Client: What is the target, and where is the site?

Consultant: It is a bacterial protein with an ArsR-type helix-turn-helix domain. The site is a mostly helical surface, with some strand and loop residues. The effects on binding discussed here, like the structures, are computed, not measured in a laboratory.

Client: Here is the target sequence: MSTRQPASQLLDAGDPVLGEATALLKAMANENRLRILCLLNGTELSVSELNAKLSLSQSALSQHLAILRREGMVTTRRSSQTIYYSLQGEHAKRIIDALAKLYLA

And the starting antibody Fv, numbered sequentially along each chain: VH: EVQLVESGGGLVQPGRSLKLSCLASGSTSDLFGMKWIRQAPGKGLEWVASIDDDGDDTYYADTVKGRFTISRDNARNTLYLQMTSLRSEDTALYYCAADEFDRYGGIKEFWGPGTVVTVSS VL: EIVLTQSPTTMAASPGEKVTLNCLASSSVRVITWYQQKSGASPKLWIYGTSNLASGVPNRFSGSGSGTSYSLAISSMEAEDVATYYCLHKSIGSPSTFGAGTKLELK

The predicted pose of the binder on its target:
Amino acid sequence: MSTRQPASQLLDAGDPVLGEATALLKAMANENRLRILCLLNGTELSVSELNAKLSLSQSALSQHLAILRREGMVTTRRSSQTIYYSLQGEHAKRIIDALAKLYLA
Amino acid sequence: EVQLVESGGGLVQPGRSLKLSCLASGSTSDLFGMKWIRQAPGKGLEWVASIDDDGDDTYYADTVKGRFTISRDNARNTLYLQMTSLRSEDTALYYCAADEFDRYGGIKEFWGPGTVVTVSS
Amino acid sequence: EIVLTQSPTTMAASPGEKVTLNCLASSSVRVITWYQQKSGASPKLWIYGTSNLASGVPNRFSGSGSGTSYSLAISSMEAEDVATYYCLHKSIGSPSTFGAGTKLELK
């Protein structure tokens, strides 16, 4: 029982896994980036649609999106002249679900 | 357009110190992800050190940790690499690189031409 | 520390051929970056965030992968694609690591 706890499993996995987990948390540890990830959960949005929902300067939004793309948390799809963003993988969704459980239950 | 120019390379004896500089010119207010990469003659790329966007956190390759120090002077638009206890295996062309966000959430990366460091008796 | 193993070490391809370059990580990672370096020139960012083409990179290039296995593909080899390609593991707040490179030549 206690030897199979998630925390013990994470420590037993070693430094490479802890490093990747830390990088994931650091990429999400910004209020605007967390908002972007929440907005993209289960959908895709253009840069214009994200900007309309976030009240950020275009420069600030572009910076956060570039960080998320570089960290492999979002992906893009081009349709004609529009770039759409969506979540990449399951990591952001799972962390958002955990945060929602912590603060809204 | 951003241009990066490295300087401070040269021939030095083992055990000595050398300080490299990388001057950024152009529209530099949006630069982040500044780093030093080296390439020994005929060899591949080796990441050496990097500094985050704010200059608060620094990261080093194990091969240089404790001997090299990366730092940034935003007022002078200059990135530095202070190298101490130099060894023959530090001989390489040292590149400076930095990132700029484009307006669509993409990244442009700029590289200098590099500065040569030769550590030899 | 993450070690990146690139294969093959050297590859030759004829114009029009499909090319696939591999990058194997020693443990699972979320993202791989690719660089192109032509002889005598500084490296160029080629693909970041695993699959995003850098500005100016032709659409014949693509990046893919997950976990420990990543690749850079060229759908149709062209002469200007002759270069050495490096993969890089780069994460926010952590050290970076390059692979040893794959030299792509024209057959």

What does the swap VL Arg30His do?

Consultant: The predicted effect is negative. It replaces a long, positive CDR-L1 side chain with a shorter, mostly neutral ring. Neither the start nor this candidate has a reliable placement on the target, so contacts cannot explain the result.

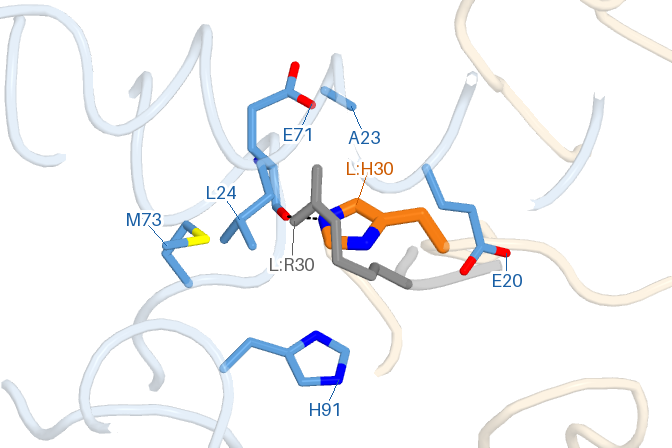
VL Arg30His near target Glu20, Leu24, Glu71 and His91, with the old side chain gray, the new one orange and target residues blue. Throughout, dashed lines are the polar contacts of just the one model drawn; some don't hold up in repeat predictions, and the text doesn't count them.

Client: What about VH Ile107Asn, in CDR-H3?

Consultant: It is a poorer predicted binder than the start. A hydrophobic side chain becomes a polar amide, but both placements are too uncertain to say why that matters.

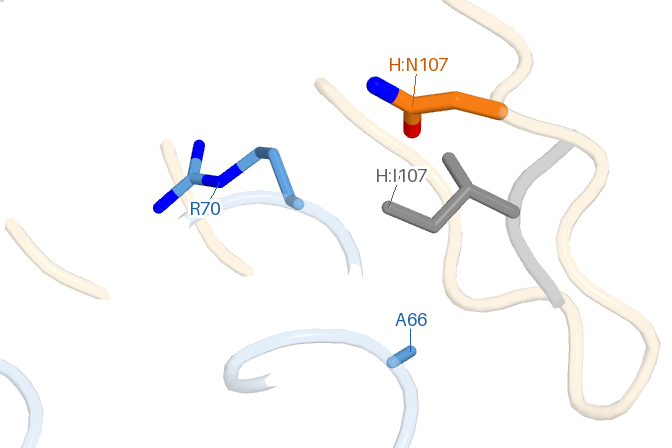
VH Ile107Asn with target Ala66 and Arg70.

Client: And VH Arg103Ser, in the same loop?

Consultant: That candidate is less likely to bind, by the model. Serine gives up length and positive charge, though there are no dependable contacts to tie to the loss.

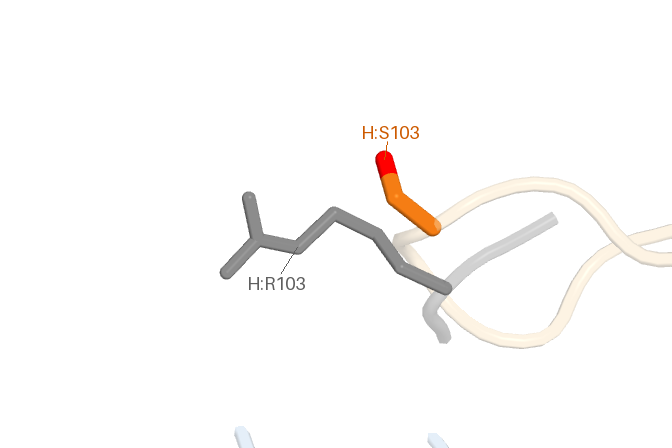
VH Arg103Ser, with the old binder laid onto the new pose and no target residue close enough to draw.

Client: How does VH Phe101Asn fare?

Consultant: The predicted effect is negative. CDR-H3 trades an aromatic ring for a small amide, and the binding mode remains unresolved.

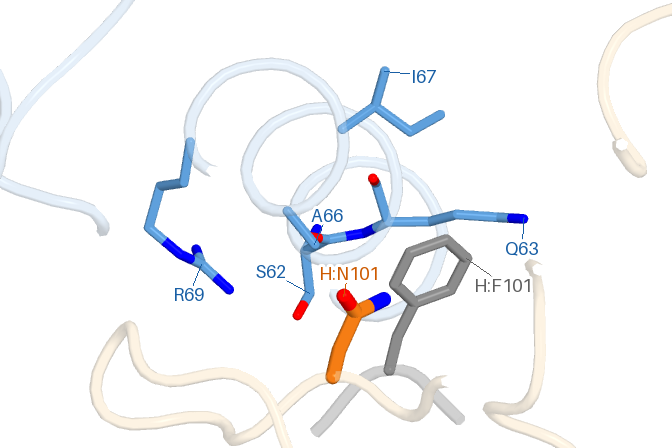
VH Phe101Asn among target Ser62, Gln63, Ala66, Ile67 and Arg69.

Client: Suppose we combine VH Tyr104Val, VL Arg30Gln and VL Gly93His?

Consultant: Together they make a poorer predicted binder. CDR-H3 loses a ring, CDR-L1 a charge and CDR-L3 a flexible glycine. With no trustworthy complex and simultaneous swaps, none can be singled out.

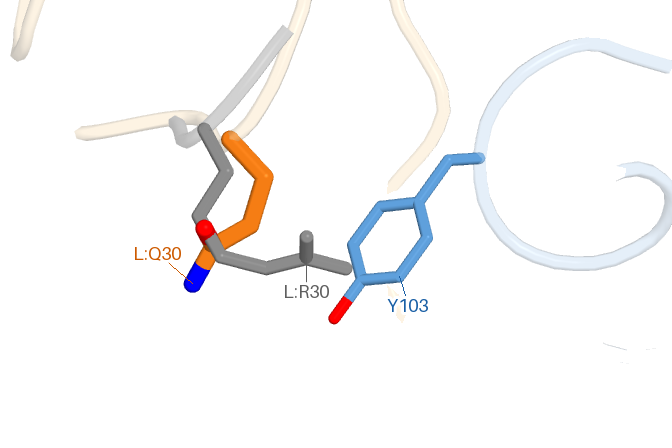
VL Arg30Gln with target Tyr103, the old binder laid onto the new pose.

Client: What happens with VH Ile107Thr?

Consultant: By the model, it is less likely to bind than the start. Threonine keeps isoleucine's branching but is smaller and polar. Since asparagine also loses, hydrophobic character may matter here, although no reliable contacts show it.

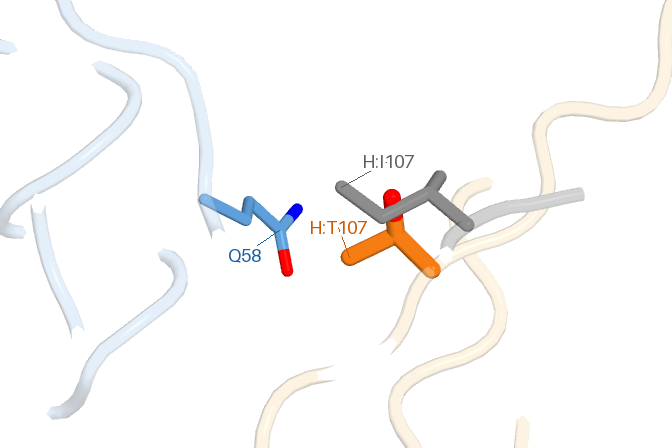
VH Ile107Thr with target Gln58, the old binder laid onto the new pose.

Client: And VL Ile92Leu, in CDR-L3?

Consultant: The predicted effect is positive, and this becomes the working design. The antibody now settles into a credible position, with VL Leu92 against target Ala23 and Lys26. Moving the branch one carbon outward may fit that helical surface better, where alanine's methyl and lysine's hydrocarbon stem offer nonpolar contact.

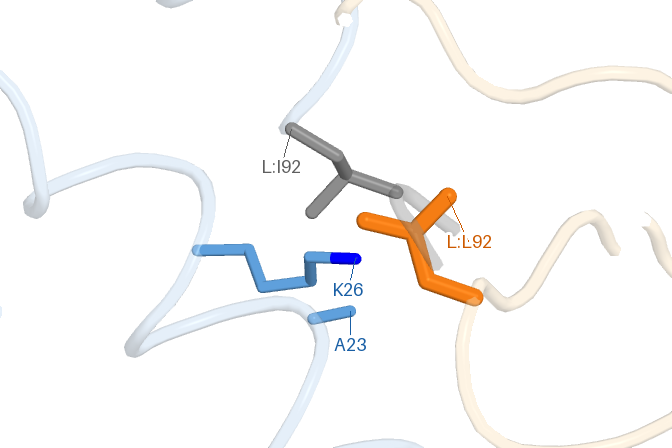
VL Ile92Leu with target Ala23 and Lys26.

Client: On that design, what does VH Tyr104Phe do?

Consultant: It gives a much poorer predicted binder. VH Tyr104 makes a backbone hydrogen bond with target Tyr85, on a strand, and with phenylalanine the whole placement becomes uncertain. Only a hydroxyl is removed, and the contacts do not clearly explain so large an effect.

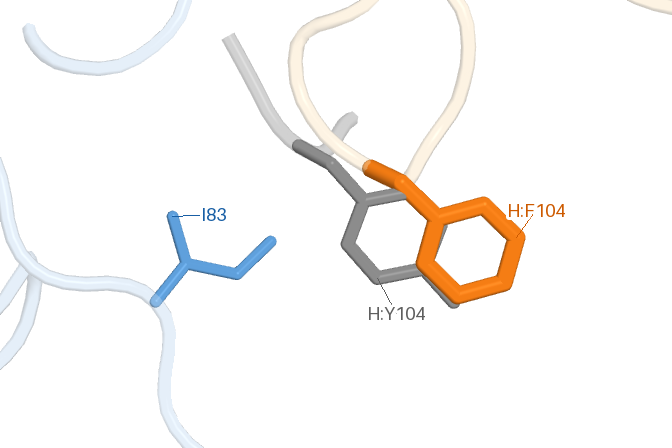
VH Tyr104Phe beside target Ile83.

Client: What about VH Phe32Gln, VL Asn52Tyr and VL Ser91Phe together?

Consultant: The predicted effect is negative. In the working design, VH Phe32 in CDR-H1 grazes target Arg70, VL Asn52 in CDR-L2 lies against and hydrogen-bonds to target Arg69, and VL Ser91 in CDR-L3 hydrogen-bonds to the backbone of target Gly19. The candidate has no dependable placement. Phenylalanine cannot supply serine's hydrogen bond, but this combination isolates no cause.

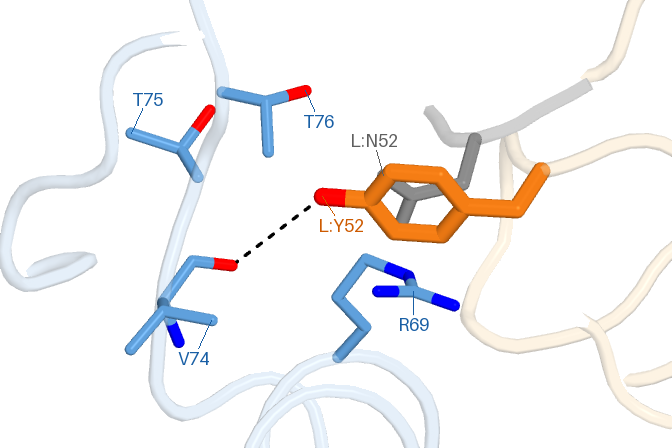
VL Asn52Tyr with target Arg69, Val74, Thr75 and Thr76.

Client: How about VH Phe101Leu?

Consultant: That is far less likely to bind, by the model. The CDR-H3 ring rests on target Gln63, Ala66 and Ile67, while the leucine version cannot be placed reliably. Hydrophobicity alone is apparently not enough here.

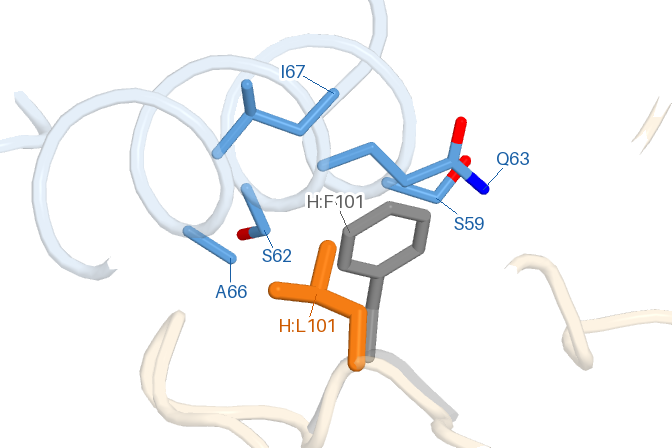
VH Phe101Leu laid onto the earlier pose, near target Ser62, Gln63, Ala66 and Ile67.

Client: And VH Asp53Glu, in CDR-H2?

Consultant: The predicted effect is strongly negative. VH Asp53 forms a salt bridge with target Arg70 while sitting near the like charge of target Glu71. With glutamate the model loses confidence in the complex. The extra length may misplace the acid between those opposite charges.

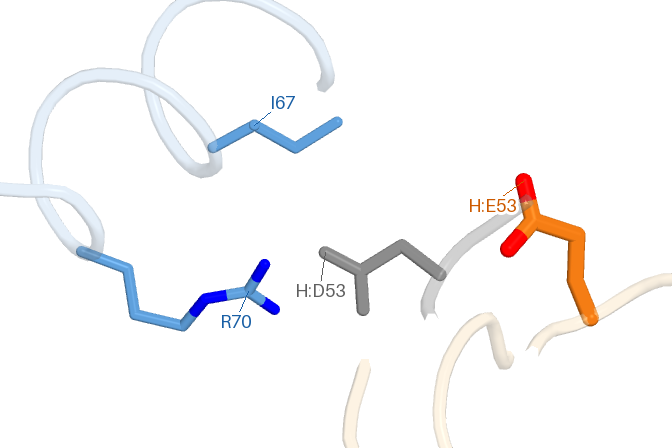
VH Asp53Glu laid onto the earlier pose, with target Ile67 and Arg70.

Client: What of VH Asp99Phe, Gly106Arg and Ile107Val, all in CDR-H3?

Consultant: The candidate is a far poorer predicted binder. Beforehand, VH Asp99 just reaches target Arg70, VH Gly106 brushes target Ala66 and Arg69, and VH Ile107 presses on target Ala66 and Arg70. Afterward, no placement is convincing. Removing an acid and adding an arginine beside target arginines could be unfavorable, as could the size changes, but the effects are inseparable.

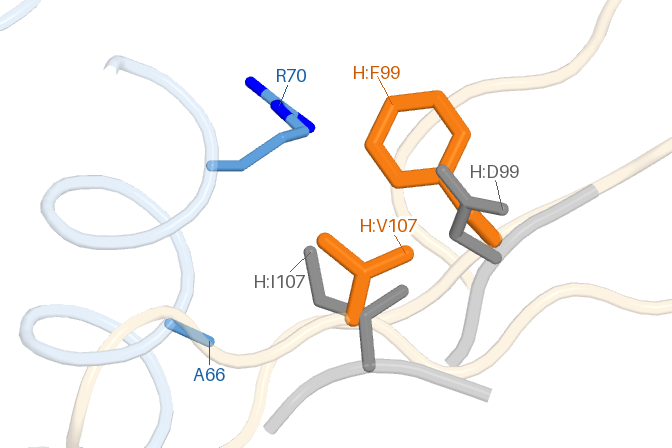
VH Ile107Val and Asp99Phe laid onto the earlier pose, with target Ala66 and Arg70.

Client: What does VL Gly93Asp do?

Consultant: By the model, it is much less likely to bind. This CDR-L3 glycine lightly contacts target Gly19, and aspartate leaves the binding mode unresolved. There may be little room for a side chain, and an acid may be unwelcome near target Asp15 and Glu20.

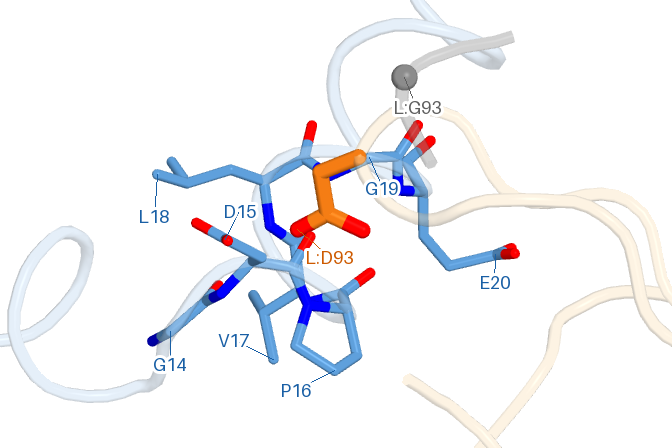
VL Gly93Asp laid onto the earlier pose, near target Asp15, Pro16, Gly19 and Glu20.

Client: And VL Asn52Tyr by itself?

Consultant: The predicted effect is strongly positive, so it joins VL Leu92 in the working design. Tyrosine gives up asparagine's hydrogen bond to target Arg69 but still lies against that residue, and a broad ring plausibly suits arginine's long side chain.

Other contacts shift too. VH Asp99 gains a salt bridge with target Arg70, VL Val31 meets target Gly72, and VH Asp62 comes near the like charge of target Asp15. The backbone hydrogen bond between VH Arg103 and target Ser62 goes, as does the salt bridge from VL Arg30 to target Glu71. The earlier combination's loss therefore seems to involve VH Phe32Gln, VL Ser91Phe or both.

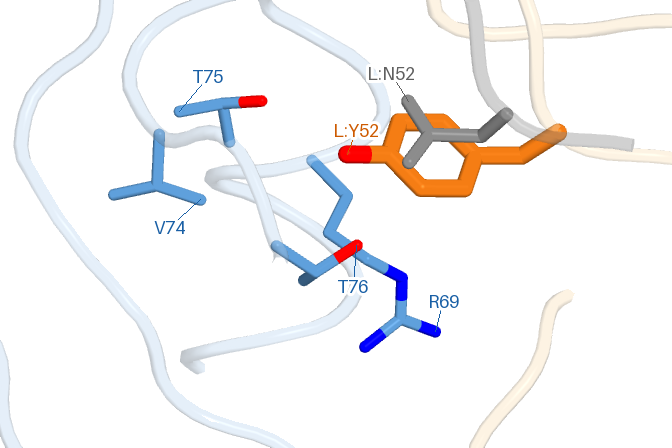
VL Asn52Tyr with target Arg69, Val74, Thr75 and Thr76.

Client: What about VL Arg30Tyr, Gly49Glu and His89Arg together?

Consultant: They make a much poorer predicted binder, with no reliable placement. In the working design, VL Arg30 forms a salt bridge and a backbone hydrogen bond with target Glu20, rests on Leu24 and His91, and hydrogen-bonds to the Glu71 backbone. VL His89 in CDR-L3 also hydrogen-bonds to target Glu20, while VL Gly49 in CDR-L2 skims target Arg69 and Arg70. Losing the salt bridge or crowding the glycine's space could each contribute.

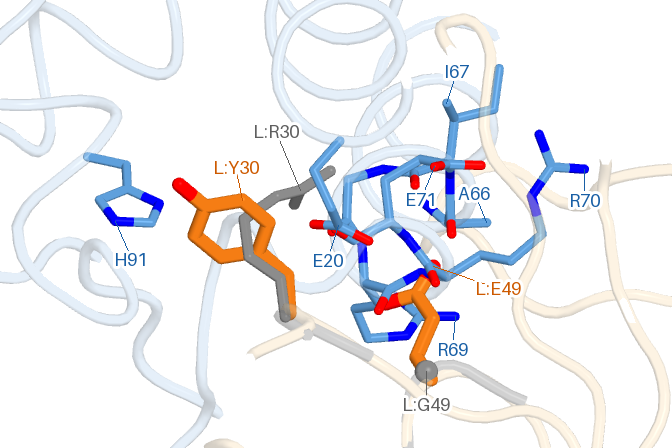
VL Arg30Tyr and Gly49Glu laid onto the earlier pose, near target Glu20, Arg69, Arg70, Glu71 and His91.

Client: And VH Phe101Ser with VL Tyr52Leu and VL Lys90Gln?

Consultant: This candidate is more likely to bind, by the model, and all its swaps enter the working design. VH Ser101 sits against target Ser62 and hydrogen-bonds to it and to the Gln63 backbone. VH Phe32 takes over the old ring's contacts with target Gln63, Ala66 and Ile67. VL Leu52 stays against target Arg69.

In CDR-L3, VL Gln90 gives up lysine's salt bridge with target Glu71 but rests on Arg70 without the charge repulsion. The like-charge approaches of VH Asp53 to target Glu71 and VH Asp62 to target Asp15 also disappear, along with the packing of VL Tyr48 on target Arg70. Relieved repulsion and new hydrogen bonds may explain the gain, but no swap can take individual credit.

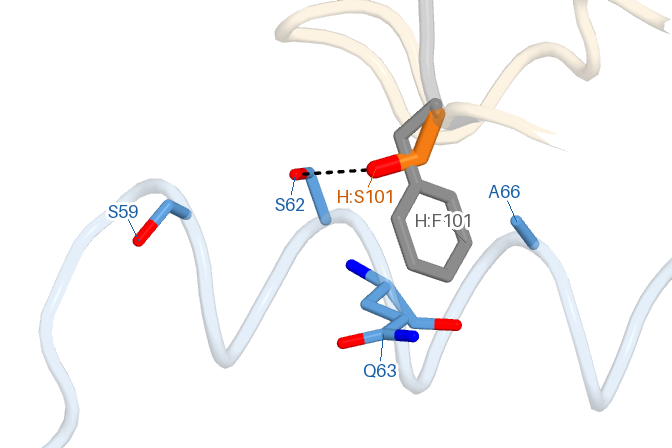
VH Phe101Ser with target Ser59, Ser62, Gln63 and Ala66, the old binder laid onto the new pose.

Client: Which design is best overall?

Consultant: That last one, a far better predicted binder than the start, with a confidently modelled interface. It carries VH Phe101Ser and VL Asn52Leu, Lys90Gln and Ile92Leu.

Its sequences are: VH: EVQLVESGGGLVQPGRSLKLSCLASGSTSDLFGMKWIRQAPGKGLEWVASIDDDGDDTYYADTVKGRFTISRDNARNTLYLQMTSLRSEDTALYYCAADESDRYGGIKEFWGPGTVVTVSS VL: EIVLTQSPTTMAASPGEKVTLNCLASSSVRVITWYQQKSGASPKLWIYGTSLLASGVPNRFSGSGSGTSYSLAISSMEAEDVATYYCLHQSLGSPSTFGAGTKLELK

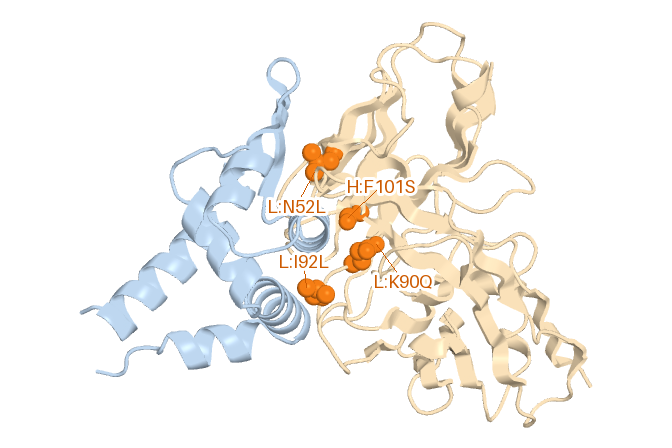
The final complex, with the target pale blue, the binder pale orange and side chains that differ from the start as orange spheres.

Client: So what does this target want from a binder?

Consultant: The predictions favor matched charges around snug packing. VH Asp53 and Asp99 pair with target Arg70, VH Asp52 and Asp57 with target Lys26, and VH Asp54 with target Arg33. Target Glu20 takes VL Arg30 and a hydrogen bond from VL His89.

For packing, they favor leucine at VL 92 against target Lys26, Ala27 and Glu71, tyrosine or leucine at VL 52 against target Arg69, and VH Phe32 and Ile107 on the helix bearing target Ala66. VH Tyr104 holds target Arg69 and Tyr85 through backbone hydrogen bonds and rests on Ile83. Serine at VH 101 and neutral glutamine at VL 90 are supported only in combination with VL Leu52.

The predictions argue against lengthening VH Asp53, removing the VH Tyr104 hydroxyl, replacing VL Arg30, or placing an acid at VL 93, a polar residue at VH 107, or leucine or asparagine at VH 101.